Mutating a nanobody against UPF0122 protein Teth39_1278

The target is UPF0122 protein Teth39_1278 from Thermoanaerobacter pseudethanolicus.

Target sequence: MDDDFLFMTLLYDFYGALLTDKQREIFEMYYLNDYSLGEISELLDISRQGVYDTLKRAESSLEFFEEKLGLVKRHQEIMNKLDKIKKGIEIIRERERDPEILKIIEEIAREIEELNP

Starting nanobody, numbered sequentially along the chain: QVQLVESGGGLVQAGGSLRLSCAASGFTFSNYRMAWFRRAPGKEREFVAAISANGDNTYYADSVKGRFTISRDHAKNTVSLQMNSLRPEDTAVYYCAAIPKYSGRVYDKEMYDYWGQGTRVTVSA

Co-folded model of the target and the binder:
Amino acid sequence: MDDDFLFMTLLYDFYGALLTDKQREIFEMYYLNDYSLGEISELLDISRQGVYDTLKRAESSLEFFEEKLGLVKRHQEIMNKLDKIKKGIEIIRERERDPEILKIIEEIAREIEELNP
Amino acid sequence: QVQLVESGGGLVQAGGSLRLSCAASGFTFSNYRMAWFRRAPGKEREFVAAISANGDNTYYADSVKGRFTISRDHAKNTVSLQMNSLRPEDTAVYYCAAIPKYSGRVYDKEMYDYWGQGTRVTVSA
Repeated sequence: MDDDFLFMTLLYDFYGALLTDKQREIFEMYYLNDYSLGEISELLDISRQGVYDTLKRAESSLEFFEEKLGLVKRHQEIMNKLDKIKKGIEIIRERERDPEILKIIEEIAREIEELNP
Repeated sequence: QVQLVESGGGLVQAGGSLRLSCAASGFTFSNYRMAWFRRAPGKEREFVAAISANGDNTYYADSVKGRFTISRDHAKNTVSLQMNSLRPEDTAVYYCAAIPKYSGRVYDKEMYDYWGQGTRVTVSA
């Protein structure tokens, strides 16, 4: 599975509630449940072109929401920074011997874990 | 107007090599994943290989893994397919195709926006 495909499902996690009911249904069938366009067409009793058009509109809407709002990009930036901080704290924790400083380090690690469970 | 123009097809003996090229124009090349599909006589179009929009990831049908290599050149807006160790069953019309970066699975031909007219590859025994 390529990273580009997975990004579409990440957009859906953030913005899927902003799609119409039909768009969500078709998007989930294709992206989350691995139905083909033909299978969706048969199950929903609509044309293959209708399935394709609905899916393309859903995708375009999700991309538009991210273009304007940038929530996924901001989330990924925050998660990347938290991961780097976690790694730095682990190095410090492993090398520190002062019990007072270790108590502070553990408190910081706990706060980071609550942000990035 | 969008155009995908394939070249490099021809006749080759089994065990030989060919390099296909596809020149793309009329769309933002970096926003698209690129792929090669092929159609053998009497068969449906099947997936051969794809490359991610940034060029970092490649995907291959099992029948061509280890023999074919897809690449893209963002400066020239081209995608290439190096085909080595060719077999008679590789005989087909090869099509270049473009799918938006985030839209659908690379092997799902129905999700592709643009298709070339194809270039014929014939591998003789």

All structures and binding outcomes here are computational predictions, and none has been measured.

1. R33Y changes a CDR1 arginine that forms a salt bridge with target Asp2 and rests against Asp4. The design comes out far behind the starting nanobody in the prediction, with no reliable binding pose. A neutral ring is probably a poor substitute for a positive charge beside the target's acidic N-terminus. The starting sequence remains the current lead.

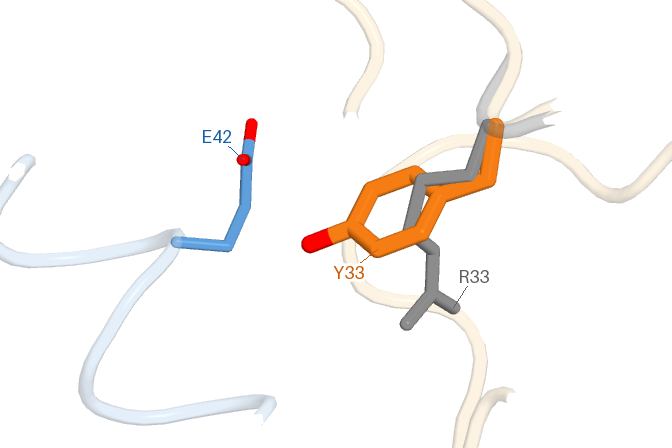
R33Y near target Glu42, with the old binder overlaid on the new pose, the old side chain gray, the new one orange and target residues blue. Here and below, any dashes link polar atoms that lie close in one sampled model; the discussion ignores those that don't recur across predictions.

2. R33A+Y59F+K101S alters three residues facing that acidic stretch: Arg33 contacts target Asp2 and Asp4, Tyr59 lies against Met1 and Asp2, and Lys101 against Asp4. The prediction puts it far behind and cannot place it with confidence. Removing two positive charges may be responsible, but the three effects cannot be separated.

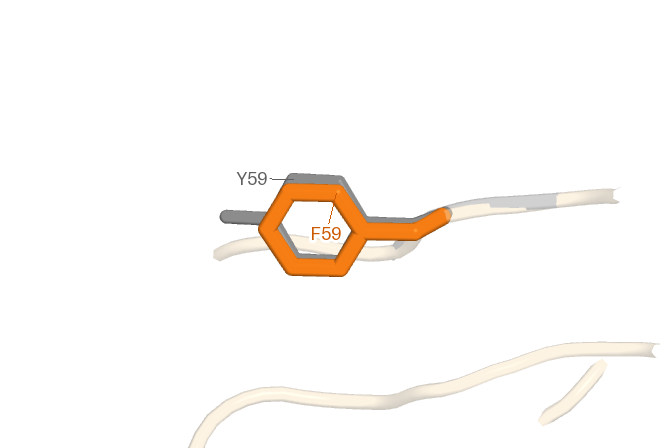
Y59F, with the old binder overlaid on the new pose.

3. Y102V replaces a CDR3 tyrosine that sits against target Asp4, Phe7 and Met8 and makes a backbone hydrogen bond to Tyr31. This comes out far behind, without a dependable pose. Valine is hydrophobic, but probably too short to cover the helical surface that the ring spans.

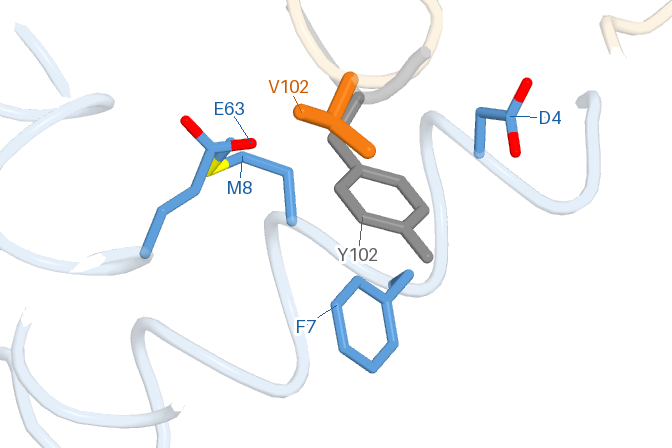
Y102V with target Asp4, Phe7, Met8 and Glu63.

4. V106H changes a CDR3 valine that only grazes target Asp2. It comes out ahead in the prediction and becomes the current lead. His106 hydrogen-bonds to Asp2, and binder Asp113 gains a bond to target Tyr52, while binder Ala53 and Tyr102 lose their backbone bonds to the target. A hydrogen-bond donor likely suits the carboxylate better than a nonpolar side chain does.

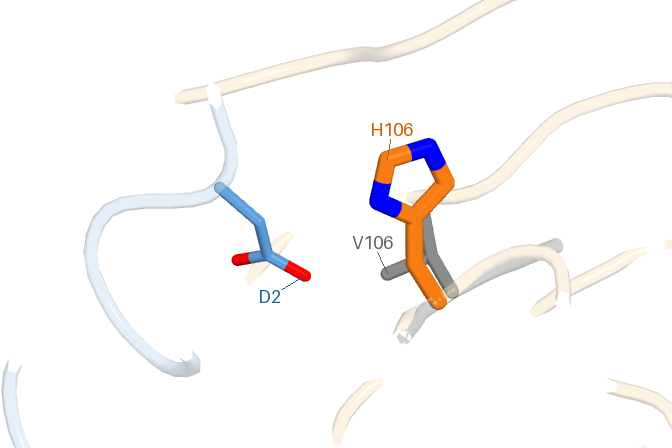
V106H beside target Asp2.

5. E110I removes a CDR3 glutamate that leans on target Leu37 and pairs with Arg48. The design falls far behind the current lead. Ile110 keeps the Leu37 contact without the salt bridge, and neighboring binder Met111 loses contacts with target Leu37 and Lys56. The charge need not be the cause, since a bulky, beta-branched side chain may simply disturb this part of the loop.

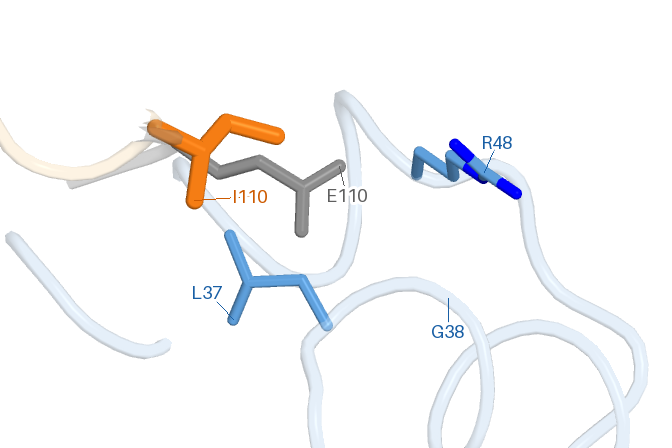
E110I with target Leu37, Gly38 and Arg48.

6. Y107R changes a CDR3 tyrosine with no consistent target contact. In the prediction it comes out behind. Arg107 finds no lasting partner either, and the binder actually gains hydrogen bonds elsewhere, so the contacts do not explain the result.

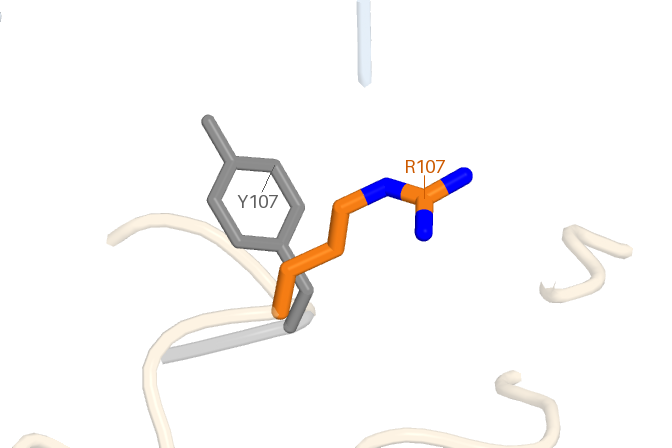
Close-up of Y107R.

7. H106I replaces the histidine that hydrogen-bonds to target Asp2. It finishes behind the current lead. Isoleucine only brushes Asp2, as valine did, and the backbone bonds from binder Ala53 and Tyr102 return without making up the difference. Two nonpolar residues now trail histidine, which suggests that the polar contact is useful.

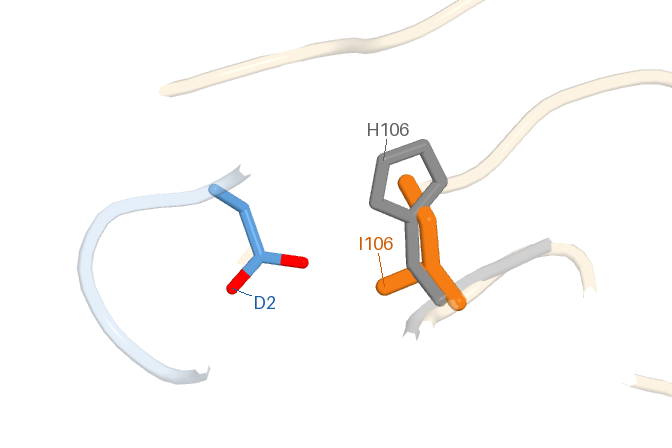
H106I beside target Asp2.

8. N31T+N57S+D113E spans all three CDRs. Asn31 has no stable contact, Asn57 grazes target Asp3, and Asp113 bonds to target Tyr52 and pairs with Lys56. The combination comes out slightly behind. Ser57 hydrogen-bonds to Asp3, while Glu113 keeps the salt bridge but drops the Tyr52 bond. With backbone bonds also shifting, gains and losses may nearly cancel.

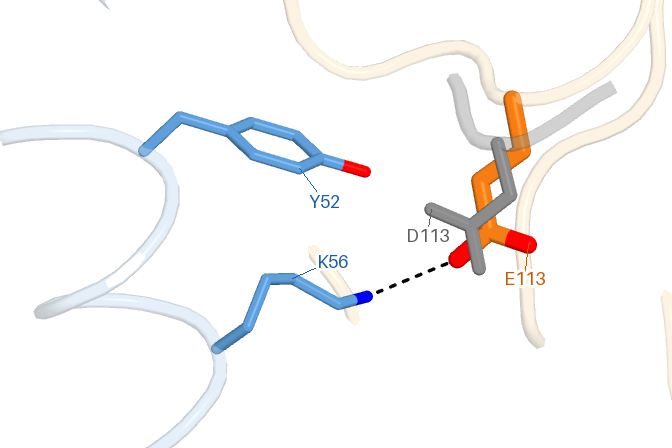
D113E with target Tyr52 and Lys56.

9. Y102Q puts a flexible amide in place of the ring lying against target Asp4, Phe7 and Met8. The prediction leaves it far behind. Of those three contacts, Gln102 retains only Phe7. Taken with the valine result, this suggests that the site needs a broad aromatic surface.

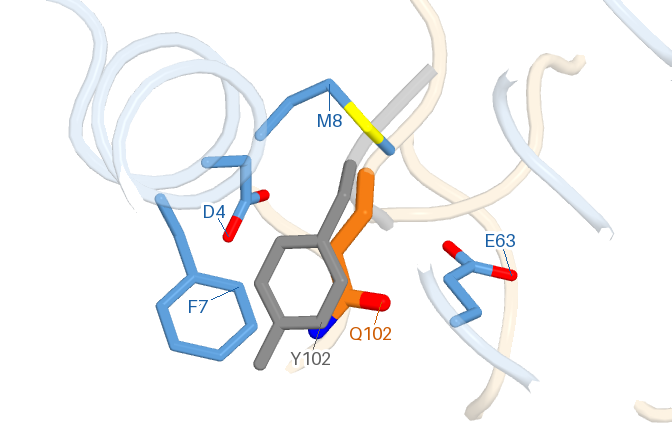
Y102Q with target Asp4, Phe7, Met8 and Glu63.

10. E110A trims the glutamate that contacts target Leu37 and Arg48. It comes out about level, and the current lead keeps Glu110. Alanine still touches Leu37 but has no salt bridge, so that bridge appears dispensable. This points to isoleucine's size or shape as the likelier problem in design 5.

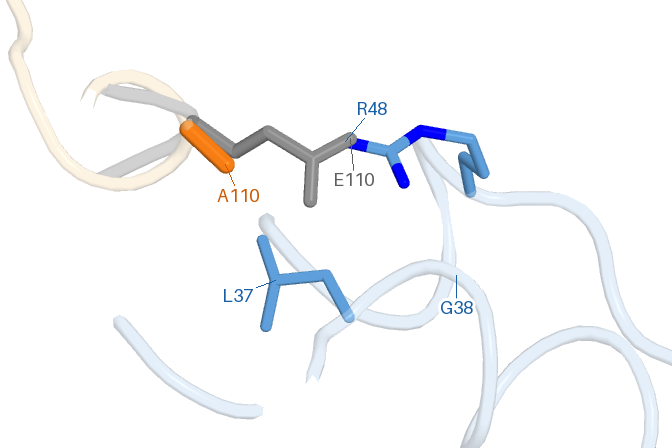
E110A with target Leu37, Gly38 and Arg48.

11. In N57S+I99A+D113E, the outgoing Asn57 and Ile99 only skim target Asp3 and Lys56 respectively, while Asp113 engages target Tyr52 and Lys56. The design edges slightly ahead and becomes the current lead, retaining His106. Ser57 and Ala99 make no persistent contact, and Glu113 pairs with Lys56. Binder Tyr102 regains its bond to target Tyr31 and Met111 settles against target Tyr52, but binder Arg33 loses its contacts. Design 8 shares two of these mutations, so the small difference could come from adding I99A or omitting N31T.

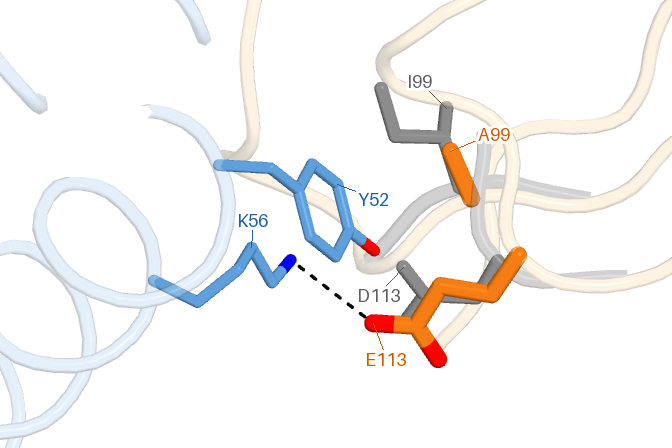
D113E and I99A with target Tyr52 and Lys56.

12. G55S+Y102G+R105P changes a noncontacting CDR2 glycine and two well-connected CDR3 residues. Tyr102 touches target Asp4, Phe7, Met8, Tyr31 and Glu63, while Arg105 lies against target Phe5, hydrogen-bonds with Tyr30 and pairs with Asp34. The result is far behind, with no trustworthy pose. Glycine removes the ring, and proline removes both a charge and a backbone NH. Either could undo the loop's fit, though neither is isolated here.

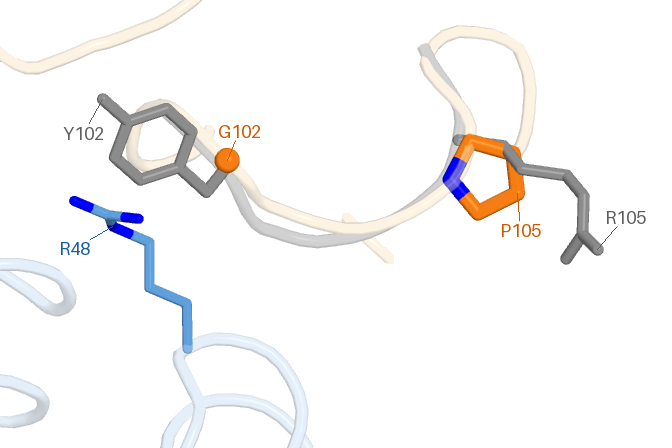
Y102G and R105P near target Arg48, with the old binder overlaid on the new pose.

13. K101P+K109A+E113D replaces a lysine grazing target Asp4, another with no regular partner, and the glutamate paired with target Lys56. It comes out behind in the prediction. Asp113 keeps the bridge and recovers the bond to target Tyr52, Pro101 just reaches target Glu63, and Ala109 stays unengaged. Binder Arg105 and Met111 lose packing against target Tyr30 and Tyr52 respectively, perhaps because the mutations together reshape CDR3.

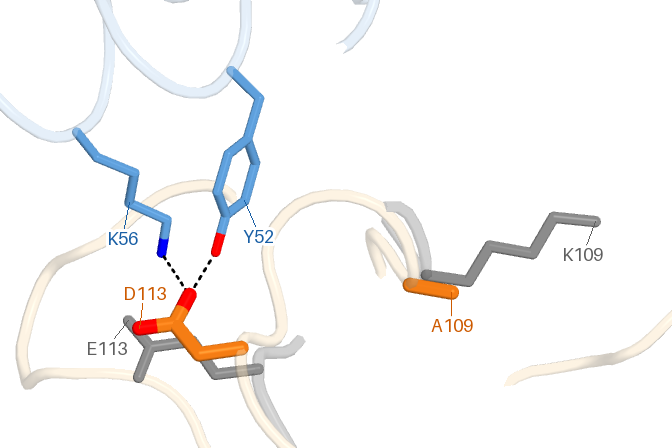
E113D and K109A with target Tyr52 and Lys56.

14. Y107S shrinks a tyrosine that now lightly touches target Asp34. The prediction is essentially a tie, and the mutation is not carried forward. Ser107 has no consistent contact. The ring seems to contribute little, although the arginine result shows that not every replacement is tolerated.

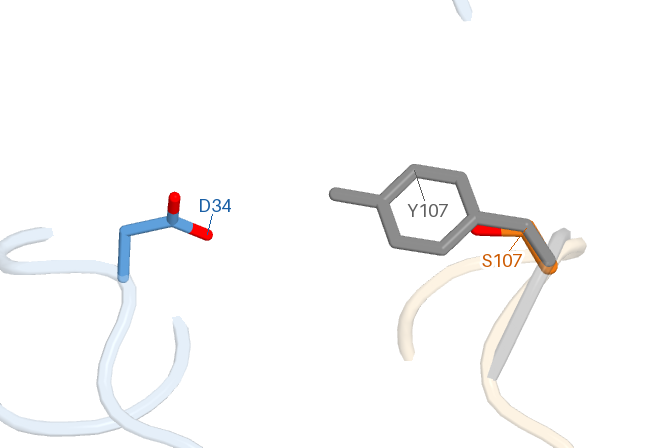
Y107S beside target Asp34.

15. K101R keeps the positive charge at a position where lysine scarcely reaches target Asp4. It comes out slightly ahead and becomes the current lead. Arg101 rests against Asp4 and forms a salt bridge with it, while binder Gly104 gains a backbone bond to target Glu59. Arginine's longer reach and broad guanidinium group probably make the carboxylate easier to engage.

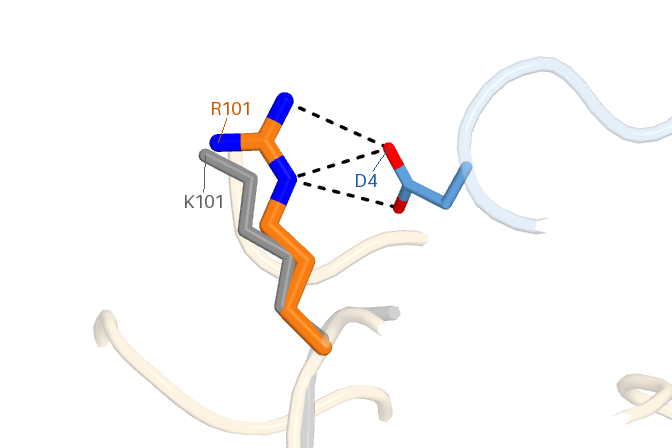
K101R beside target Asp4.

16. R101K+Y102N+E113N changes the residues bridging to target Asp4 and Lys56, along with the ring over target Phe7 and Met8. This design lands far behind. Lys101 only grazes target Glu63, Asn102 touches Phe7 and bonds to Glu63, and Asn113 holds Lys56 through a hydrogen bond alone. Earlier results make the missing ring a likely contributor, but two salt bridges disappear with it.

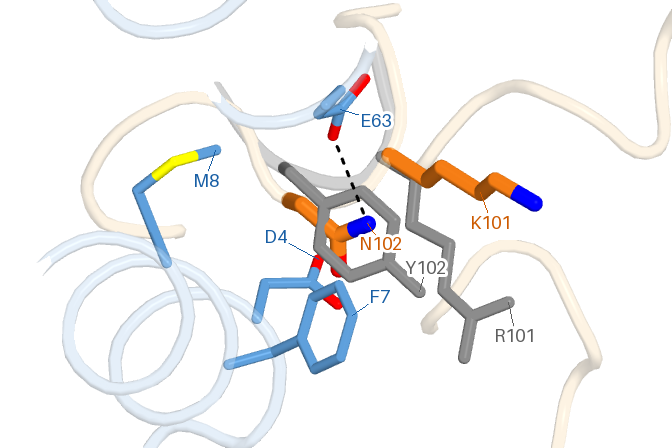
Y102N and R101K with target Asp4, Phe7, Met8 and Glu63.

17. A53L+R101E+M111L alters an alanine grazing target Asp4, the arginine paired with Asp4, and a methionine nestled among target Tyr30, Leu37, Tyr52 and Leu55. The prediction places it far behind. Leu53 has no stable contact, Glu101 merely brushes target Glu63, and Leu111 misses Leu55. Repulsion from the acidic surface and leucine's shorter reach are both plausible causes, but their shares are unknown.

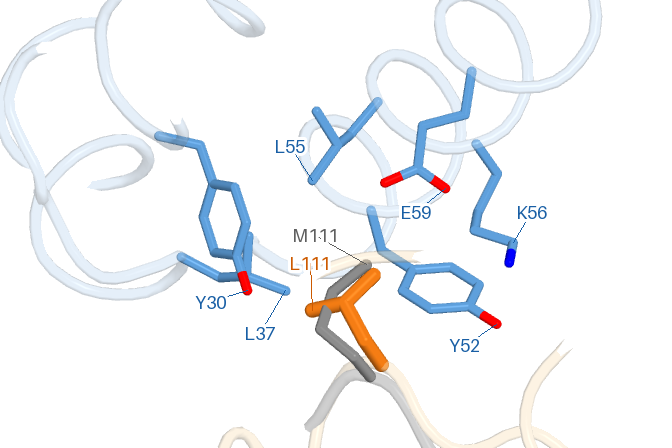
M111L with target Tyr30, Leu37, Tyr52, Leu55, Lys56 and Glu59.

18. G104H adds a side chain to a CDR3 glycine whose backbone bonds to target Tyr31 and Glu59. It comes out far behind, and no convincing pose emerges. There may be no room for histidine where the backbone approaches so closely, or the loop may need a conformation that favors glycine.

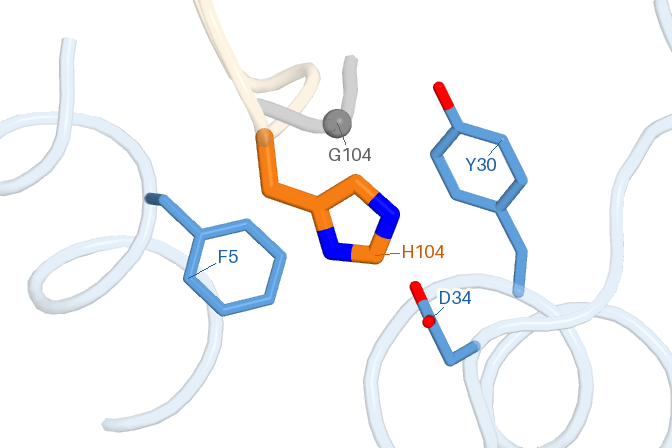
G104H with target Phe5, Tyr30 and Asp34, with the old binder overlaid on the new pose.

19. Y59N+G104H+E110Y changes the tyrosine against target Asp2, the glycine bonded to target Tyr31 and Glu59, and the glutamate beside target Leu37 and Arg48. It ends far behind the current lead, with its placement uncertain. G104H alone produces a similar result, so little can be inferred about the other two mutations.

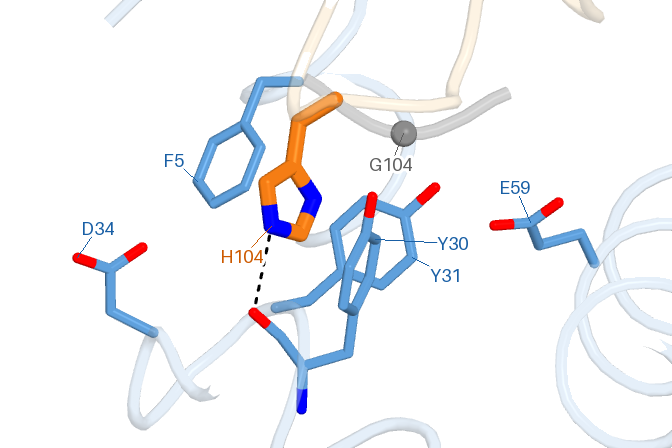
G104H with target Phe5, Tyr30, Tyr31, Asp34 and Glu59.

The best overall is design 15, which carries N57S+I99A+K101R+V106H+D113E. It comes out far ahead of the starting nanobody in the prediction, with a confidently modelled interface.

Final sequence: QVQLVESGGGLVQAGGSLRLSCAASGFTFSNYRMAWFRRAPGKEREFVAAISANGDSTYYADSVKGRFTISRDHAKNTVSLQMNSLRPEDTAVYYCAAAPRYSGRHYDKEMYEYWGQGTRVTVSA

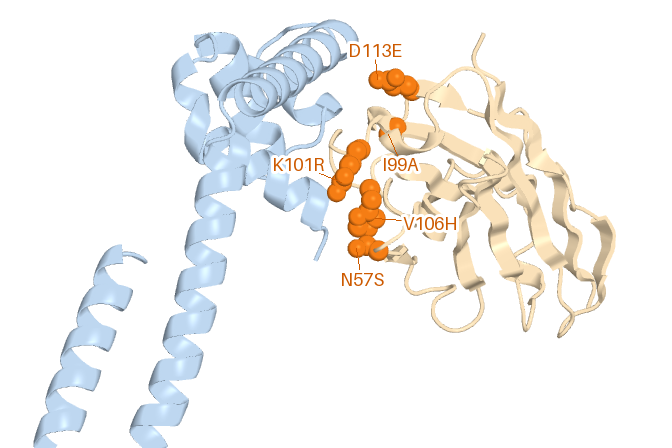
The whole final complex, with the target pale blue, the binder pale orange and side chains that differ from the start shown as orange spheres.

For this target, the predictions favor an interface carried almost entirely by CDR3. The clearest preferences are an aromatic Tyr102 over target Phe7 and Met8, and a glycine at 104 whose backbone can reach target Tyr31 and Glu59. Along the acidic N-terminus, they favor positive or hydrogen-bonding side chains: Arg101 for target Asp4 and His106 for target Asp2, against which the binder's CDR2 Tyr59 also rests.

Other features appear in the modelled interface but are never mutated singly. Binder Arg105 spans target Phe5, Tyr30 and Asp34, and the long, flexible Met111 fills the hydrophobic patch around target Leu37 and Leu55. Binder Asp108 bonds to target Tyr30, while Ser103 and an acidic residue at 113 engage target Lys56.

The predictions argue against smaller nonaromatic residues at binder position 102, bulk at 104, aliphatic residues at 106, arginine at 107 and isoleucine at 110. Tyrosine at 33 is also disfavored, at least in the starting nanobody. Serine at 107 and alanine at 110 are each tolerated, so those positions appear to have room for small side chains.